The target is a DUF1203 domain-containing protein from Pseudomonadota, possibly a single domain of the full protein.

Target sequence: MSFVVTGLPAQDFQPLFGLPDEALAARGVQRMSVTAPLGFPCRISLEDRPVGDTVLLMNFEHQPADTPFRSRHAIFVGEQANKAARYVDELPPVLAARPFTSLRAFDAAGMMTDGALVAVGDLPDEIRRMLDAPGTAYLHAHYPGRGCFAARIARA

Starting design, a 71-residue minibinder: GHLAQFRDILRRYLAGEITKAEFTDEVVAAVRALSAVRRAARGARREMSPENQAAMREATRIVTEHLGPDP

The site centers on target P99 and F100. On one side, the target's L117–A119 strand leads into a helix carrying G121 and D122. On the other lie target R43, R98, the Y143–C148 loop, and a nonpolar patch of L57, A74 and F76. The binder meets this surface with helices 2 and 3 and its C-terminal tail. All structures here are modeled, so every effect on binding is a prediction rather than a measurement.

## Step 1: T60N

Binder T60, in helix 3, grazes target F100 and L117. The predicted effect of T60N on binding is about neutral, so the starting design stays. N60 sits more closely against target F100, but a small polar amide probably gains little from an aromatic face.

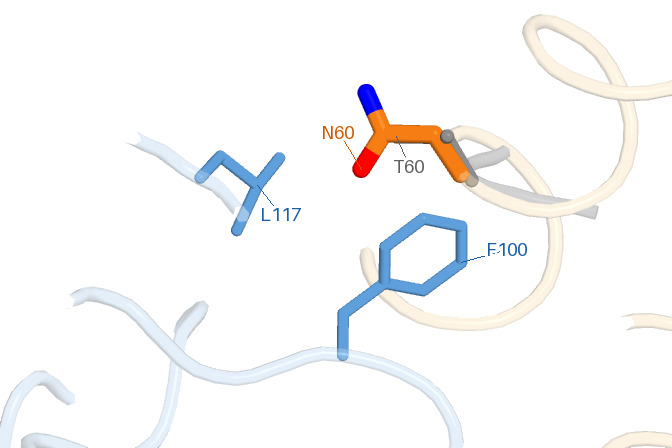
T60N beside target F100 and L117, with the old side chain gray, the new one orange and target residues blue. Each close-up shows one of several predicted models, with close polar atoms joined by dashes; the discussion ignores those that don't recur across predictions.

## Step 2: R32L and M56A

Binder R32, in helix 2, rests on target V120, and M56, in helix 3, on target F100. The binder bearing R32L and M56A is predicted to underperform the best design so far by a wide margin. It cannot be placed reliably, so its contacts are unknown. Removing methionine's cover over F100 may contribute, though neither substitution is isolated.

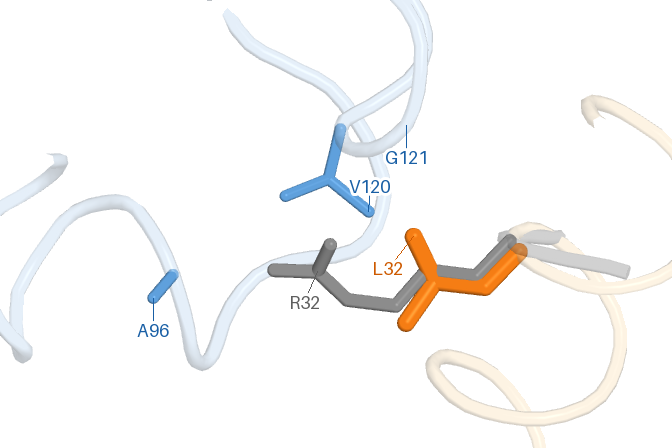
R32L overlaid on the earlier pose, near target A96, V120 and G121.

## Step 3: A59M and D70F

Binder A59, in helix 3, contacts target F100. In the tail, D70 touches target G39 and P41 and forms a salt bridge with R98. Carrying A59M and D70F, the modeled complex appears less stable than that of the best design so far. M59 only brushes target F100, while F70 lies against target G39, R98 and Y143. The lost charge pair is a plausible cause, although the bulkier methionine may share the blame.

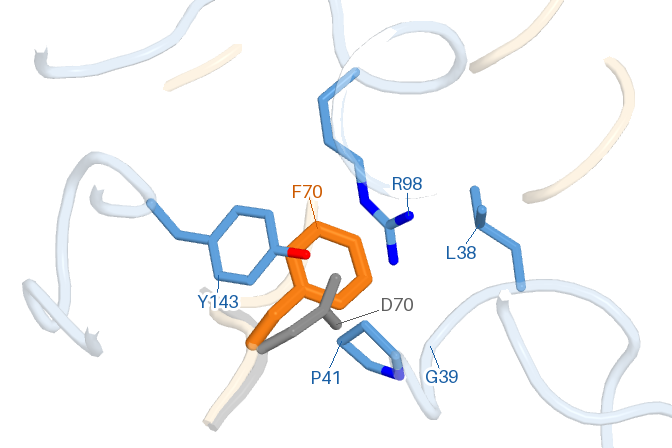
D70F with target L38, G39, P41, R98 and Y143.

## Step 4: S35Y and R39S

In binder helix 2, S35 sits against target G121 and hydrogen-bonds to D122, while R39 bonds to the G121 backbone and pairs with D122. The S35Y/R39S variant looks, in prediction, like a far worse binder than the best design so far. No dependable pose emerges. Tyrosine may crowd this close approach, and serine cannot supply arginine's reach or charge.

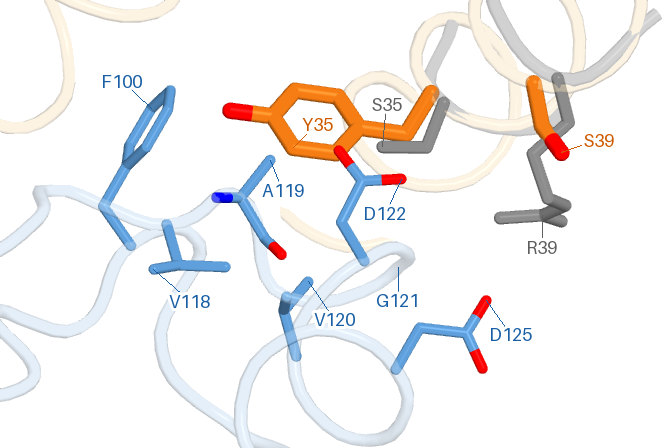
S35Y and R39S overlaid on the earlier pose, near target A119, G121 and D122.

## Step 5: R32L and P71Y

Binder R32 contacts target V120. The terminal P71 rests on target L57, A74 and F76, and its backbone hydrogen-bonds to target R43. Benchmarked against the best design so far, the R32L/P71Y variant ranks lower for predicted binding. Both new residues keep the old partners, but binder S35 loses its bond to target D122, and binder V28 and D70 lose target A97 and P41, respectively. These indirect losses may explain the decline.

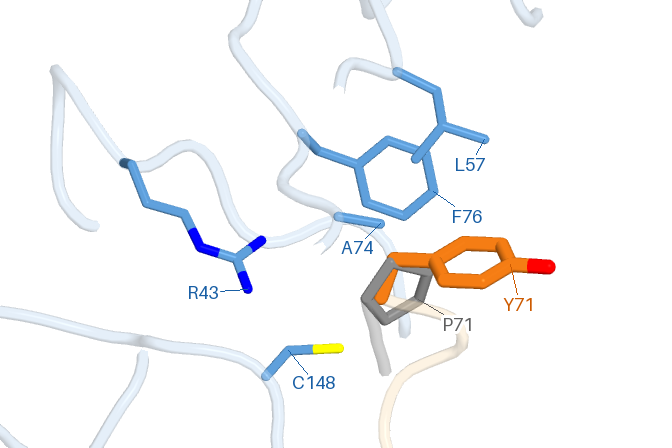
P71Y with target R43, L57, A74, F76 and C148.

## Step 6: R32A and R38K

In helix 2, binder R32 leans on target V120 and R38 pairs with target D122. The computed effect of R32A with R38K is strongly detrimental. K38 preserves the salt bridge, but A32 hardly reaches target V120 and G121. Binder V28 again loses target A97, and binder S35 its bond to D122, suggesting a less well seated helix.

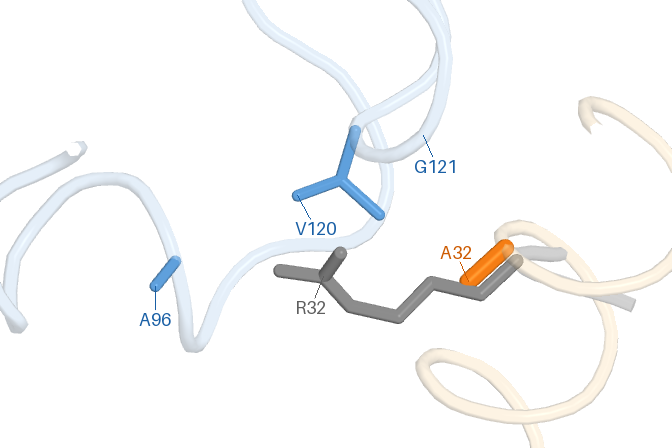
R32A with target A96, V120 and G121.

## Step 7: S35L

S35L alone replaces the binder serine that touches target G121 and bonds to D122. The binder bearing it is predicted to fall far short of the best design so far. Its placement is too uncertain to assign contacts. Leucine has no hydroxyl to offer and is probably too bulky for this spot.

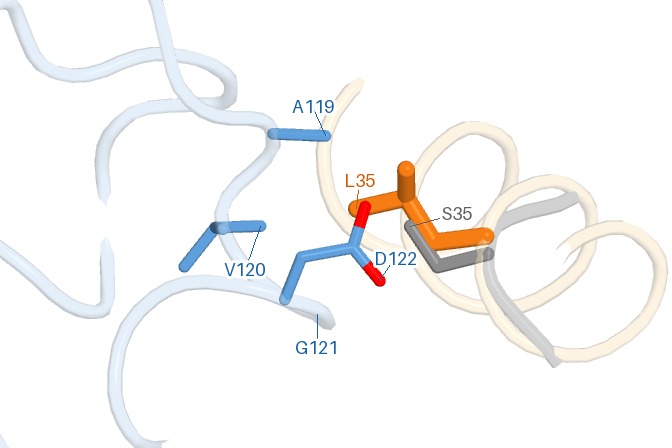
S35L overlaid on the earlier pose, near target A119 through D122.

## Step 8: S35A

S35A removes just the hydroxyl through which binder S35 bonds to target D122. With this substitution, the modeled complex appears less stable than that of the best design so far. A35 makes only glancing contact with target A119 and D122. The hydroxyl seems useful in itself, and the milder penalty than with leucine suggests that size matters too.

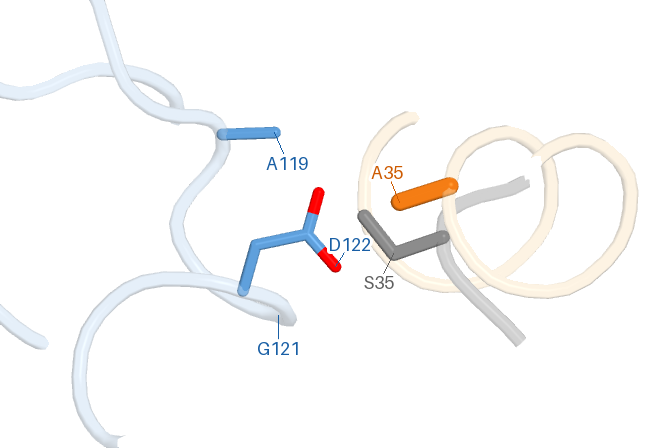
S35A with target A119, G121 and D122.

## Step 9: S35N and A59W

Binder S35 meets target G121 and D122, and binder A59 meets target F100. The S35N/A59W variant is modeled as a much worse binder than the best design so far. There is no trustworthy pose to inspect. Both substitutions enlarge small interface residues, so crowding at either position is plausible.

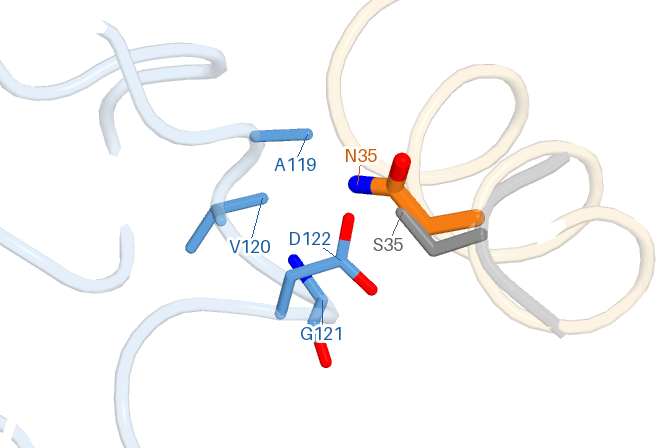
S35N overlaid on the earlier pose, near target A119 through D122.

## Step 10: P69R and P71V

In the binder's tail, P69 touches target R146, while P71 covers target L57, A74 and F76 and bonds to R43. Set against the best design so far, the P69R/P71V variant ranks far higher for predicted binding, and both substitutions are carried forward.

R69 makes a backbone hydrogen bond to target R146. V71 keeps the bond to target R43 and now contacts A74, I75, F76 and C148. Between them, binder D70 leaves target P41 and settles against R98. Replacing prolines frees backbone NH groups and relaxes the chain's geometry, which may let the tail fit better. The gain belongs to the pair.

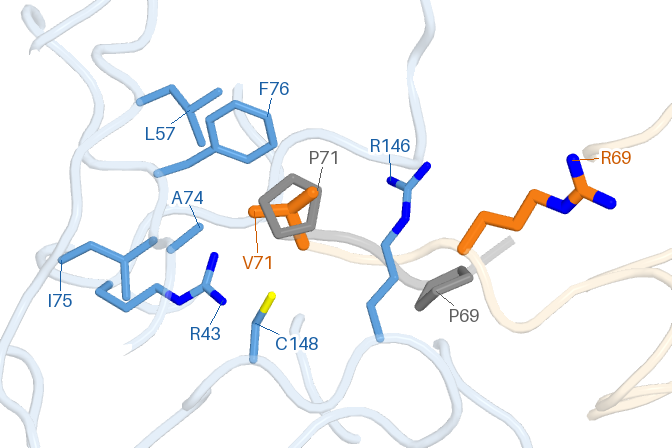
P69R and P71V with target R43, A74, I75, F76, R146 and C148.

## Step 11: V28E and L67K

Binder V28, in helix 2, lies on target R98 and P99, and L67, in the tail, skims target P99. The predicted effect of V28E with L67K is severely detrimental. The variant finds no well-defined position on the target. Placing charges against the nonpolar proline probably costs more than glutamate could recover from target R98.

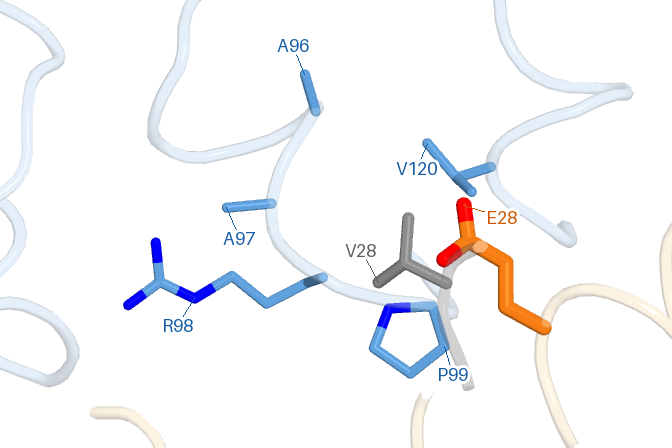
V28E with target A96 through P99 and V120.

## Step 12: V27I and T60E

Binder V27, in helix 2, contacts target P99, while T60 lightly touches target F100. The binder bearing V27I and T60E is predicted to outperform the best design so far, and both are kept. I27 stays on target P99, E60 rests against target F100, and binder R69 adds packing with target R146. The longer side chains may fill the interface better, but N60 also reached F100 without benefit, so that contact alone is an incomplete explanation.

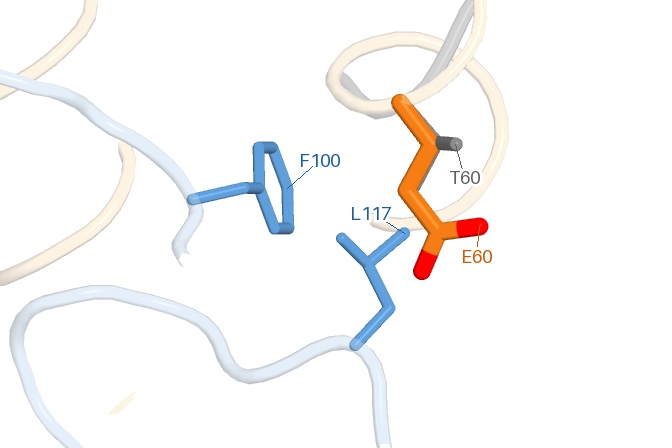
T60E with target F100 and L117.

## Step 13: V31F

Binder V31, in helix 2, sits on target F100 and A119. Carrying V31F, the modeled complex appears more stable than that of the best design so far, and the substitution is retained.

F31 contacts target F100 and L117, and the binder shifts. Its T24 moves from target L38 to P99, while its I27 and V28 leave target P99 and R98, respectively, for F100. The larger ring seems to favor a seating that gathers nonpolar side chains around F100.

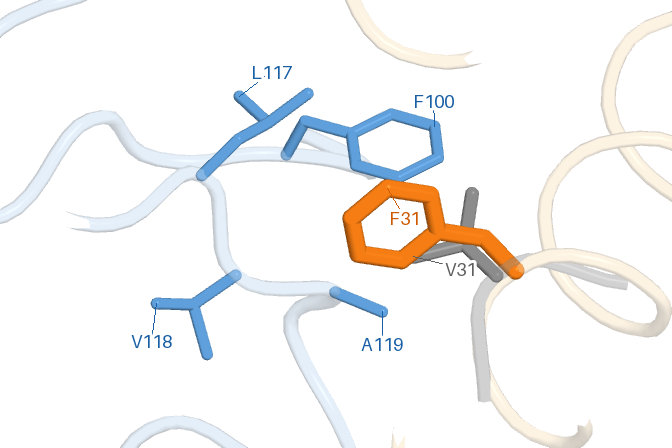
V31F with target F100 and L117 through A119, the old binder overlaid on the new pose.

## Step 14: R32Y and S35Y

Binder R32 now lies along target A119, G121 and D122 and forms a salt bridge with D122, which binder S35 only grazes. The R32Y/S35Y variant looks like a far worse binder than the best design so far in the prediction. Y32 keeps the packing and bonds to the target G121 backbone, while Y35 touches target D122 and bonds to E126. These hydrogen bonds apparently fail to offset the lost salt bridge, the added bulk, or both.

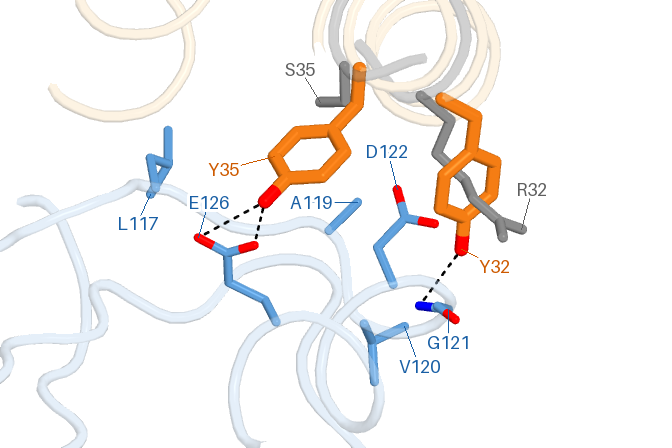
R32Y and S35Y with target A119, G121, D122 and E126.

## Step 15: F31M and E60R

Binder F31 contacts target F100 and L117, and E60 now rests on target L117. Benchmarked against the best design so far, the F31M/E60R variant ranks lower for predicted binding. M31 touches target P99, F100 and A119, and R60 touches target F100. The binder slides back toward its earlier seating, with its I27 and V28 leaving F100. This near reversal of step 13 points to the missing ring, though the charge reversal at 60 may contribute.

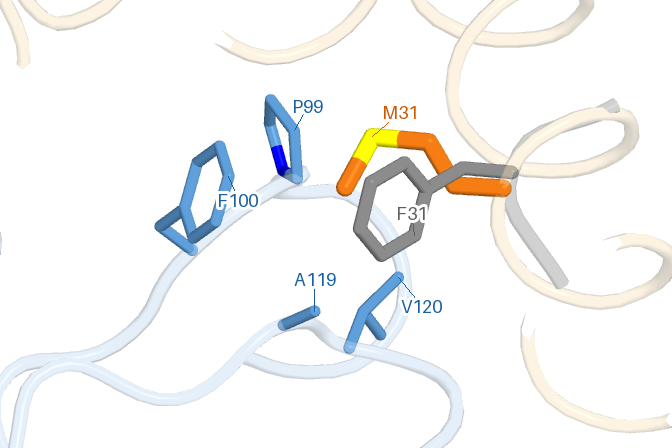
F31M with target P99, F100, A119 and V120, the old binder overlaid on the new pose.

## Step 16: T64Q and V71F

Binder T64, in helix 3, touches target G145, while V71 contacts target A74, F76 and C148 and bonds to R43. The computed effect of T64Q with V71F is roughly neutral, and neither is kept. Q64 stays on target G145. F71 retains target R43 and F76 but trades A74 and C148 for L57 and R146, possibly an even exchange.

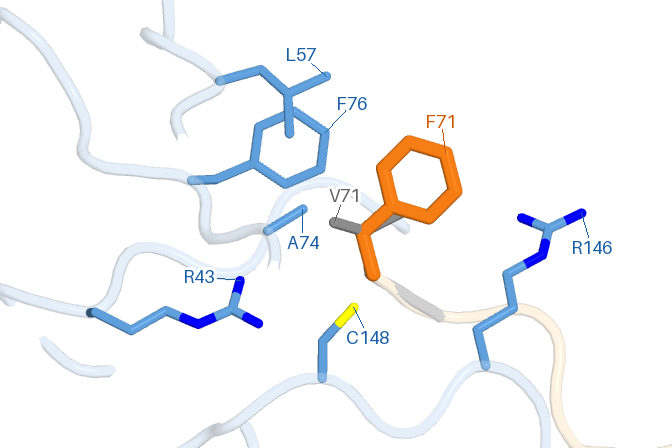
V71F with target R43, L57, A74, F76, R146 and C148.

## What the predictions favor

The best design overall carries V27I, V31F, T60E, P69R and P71V, and is predicted to bind far better than the start.

Final sequence: GHLAQFRDILRRYLAGEITKAEFTDEIVAAFRALSAVRRAARGARREMSPENQAAMREAERIVTEHLGRDV

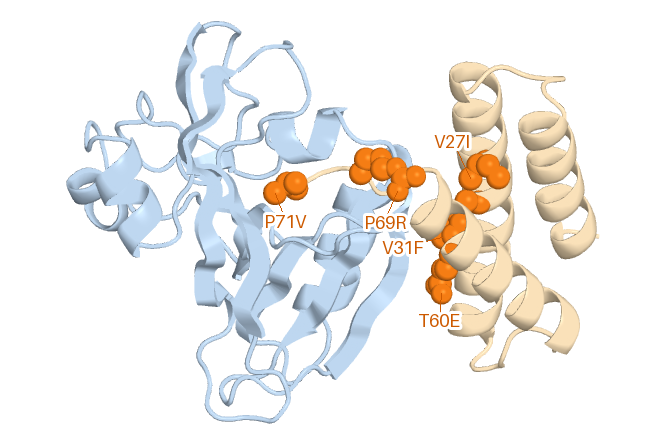
The final complex, with the target pale blue, the binder pale orange and side chains that differ from the start as orange spheres.

The predictions favor a nonpolar cluster around target F100, built from binder I27, V28, F31, V63 and L67. An aromatic ring at 31 is the only gain traced to a single substitution. Nearby, binder T24 covers target P99, and binder E60 and V63 meet target L117.

Target D122 and E126 appear to suit positive partners, here binder R32 and R42, although R42 also lies near the like charge of target R129. The favored tail has backbone hydrogen bonds to target R43 and R146, aspartate at 70 paired with target R98, and a nonpolar residue at 71 against target F76. It fares better with the prolines at 69 and 71 replaced together.

The predictions disfavor replacing binder S35, especially with something bulky. On the weaker evidence of paired substitutions, they also argue against charges at 28 and 67, large residues at 59, trimming M56, and giving up R32, R39 or D70.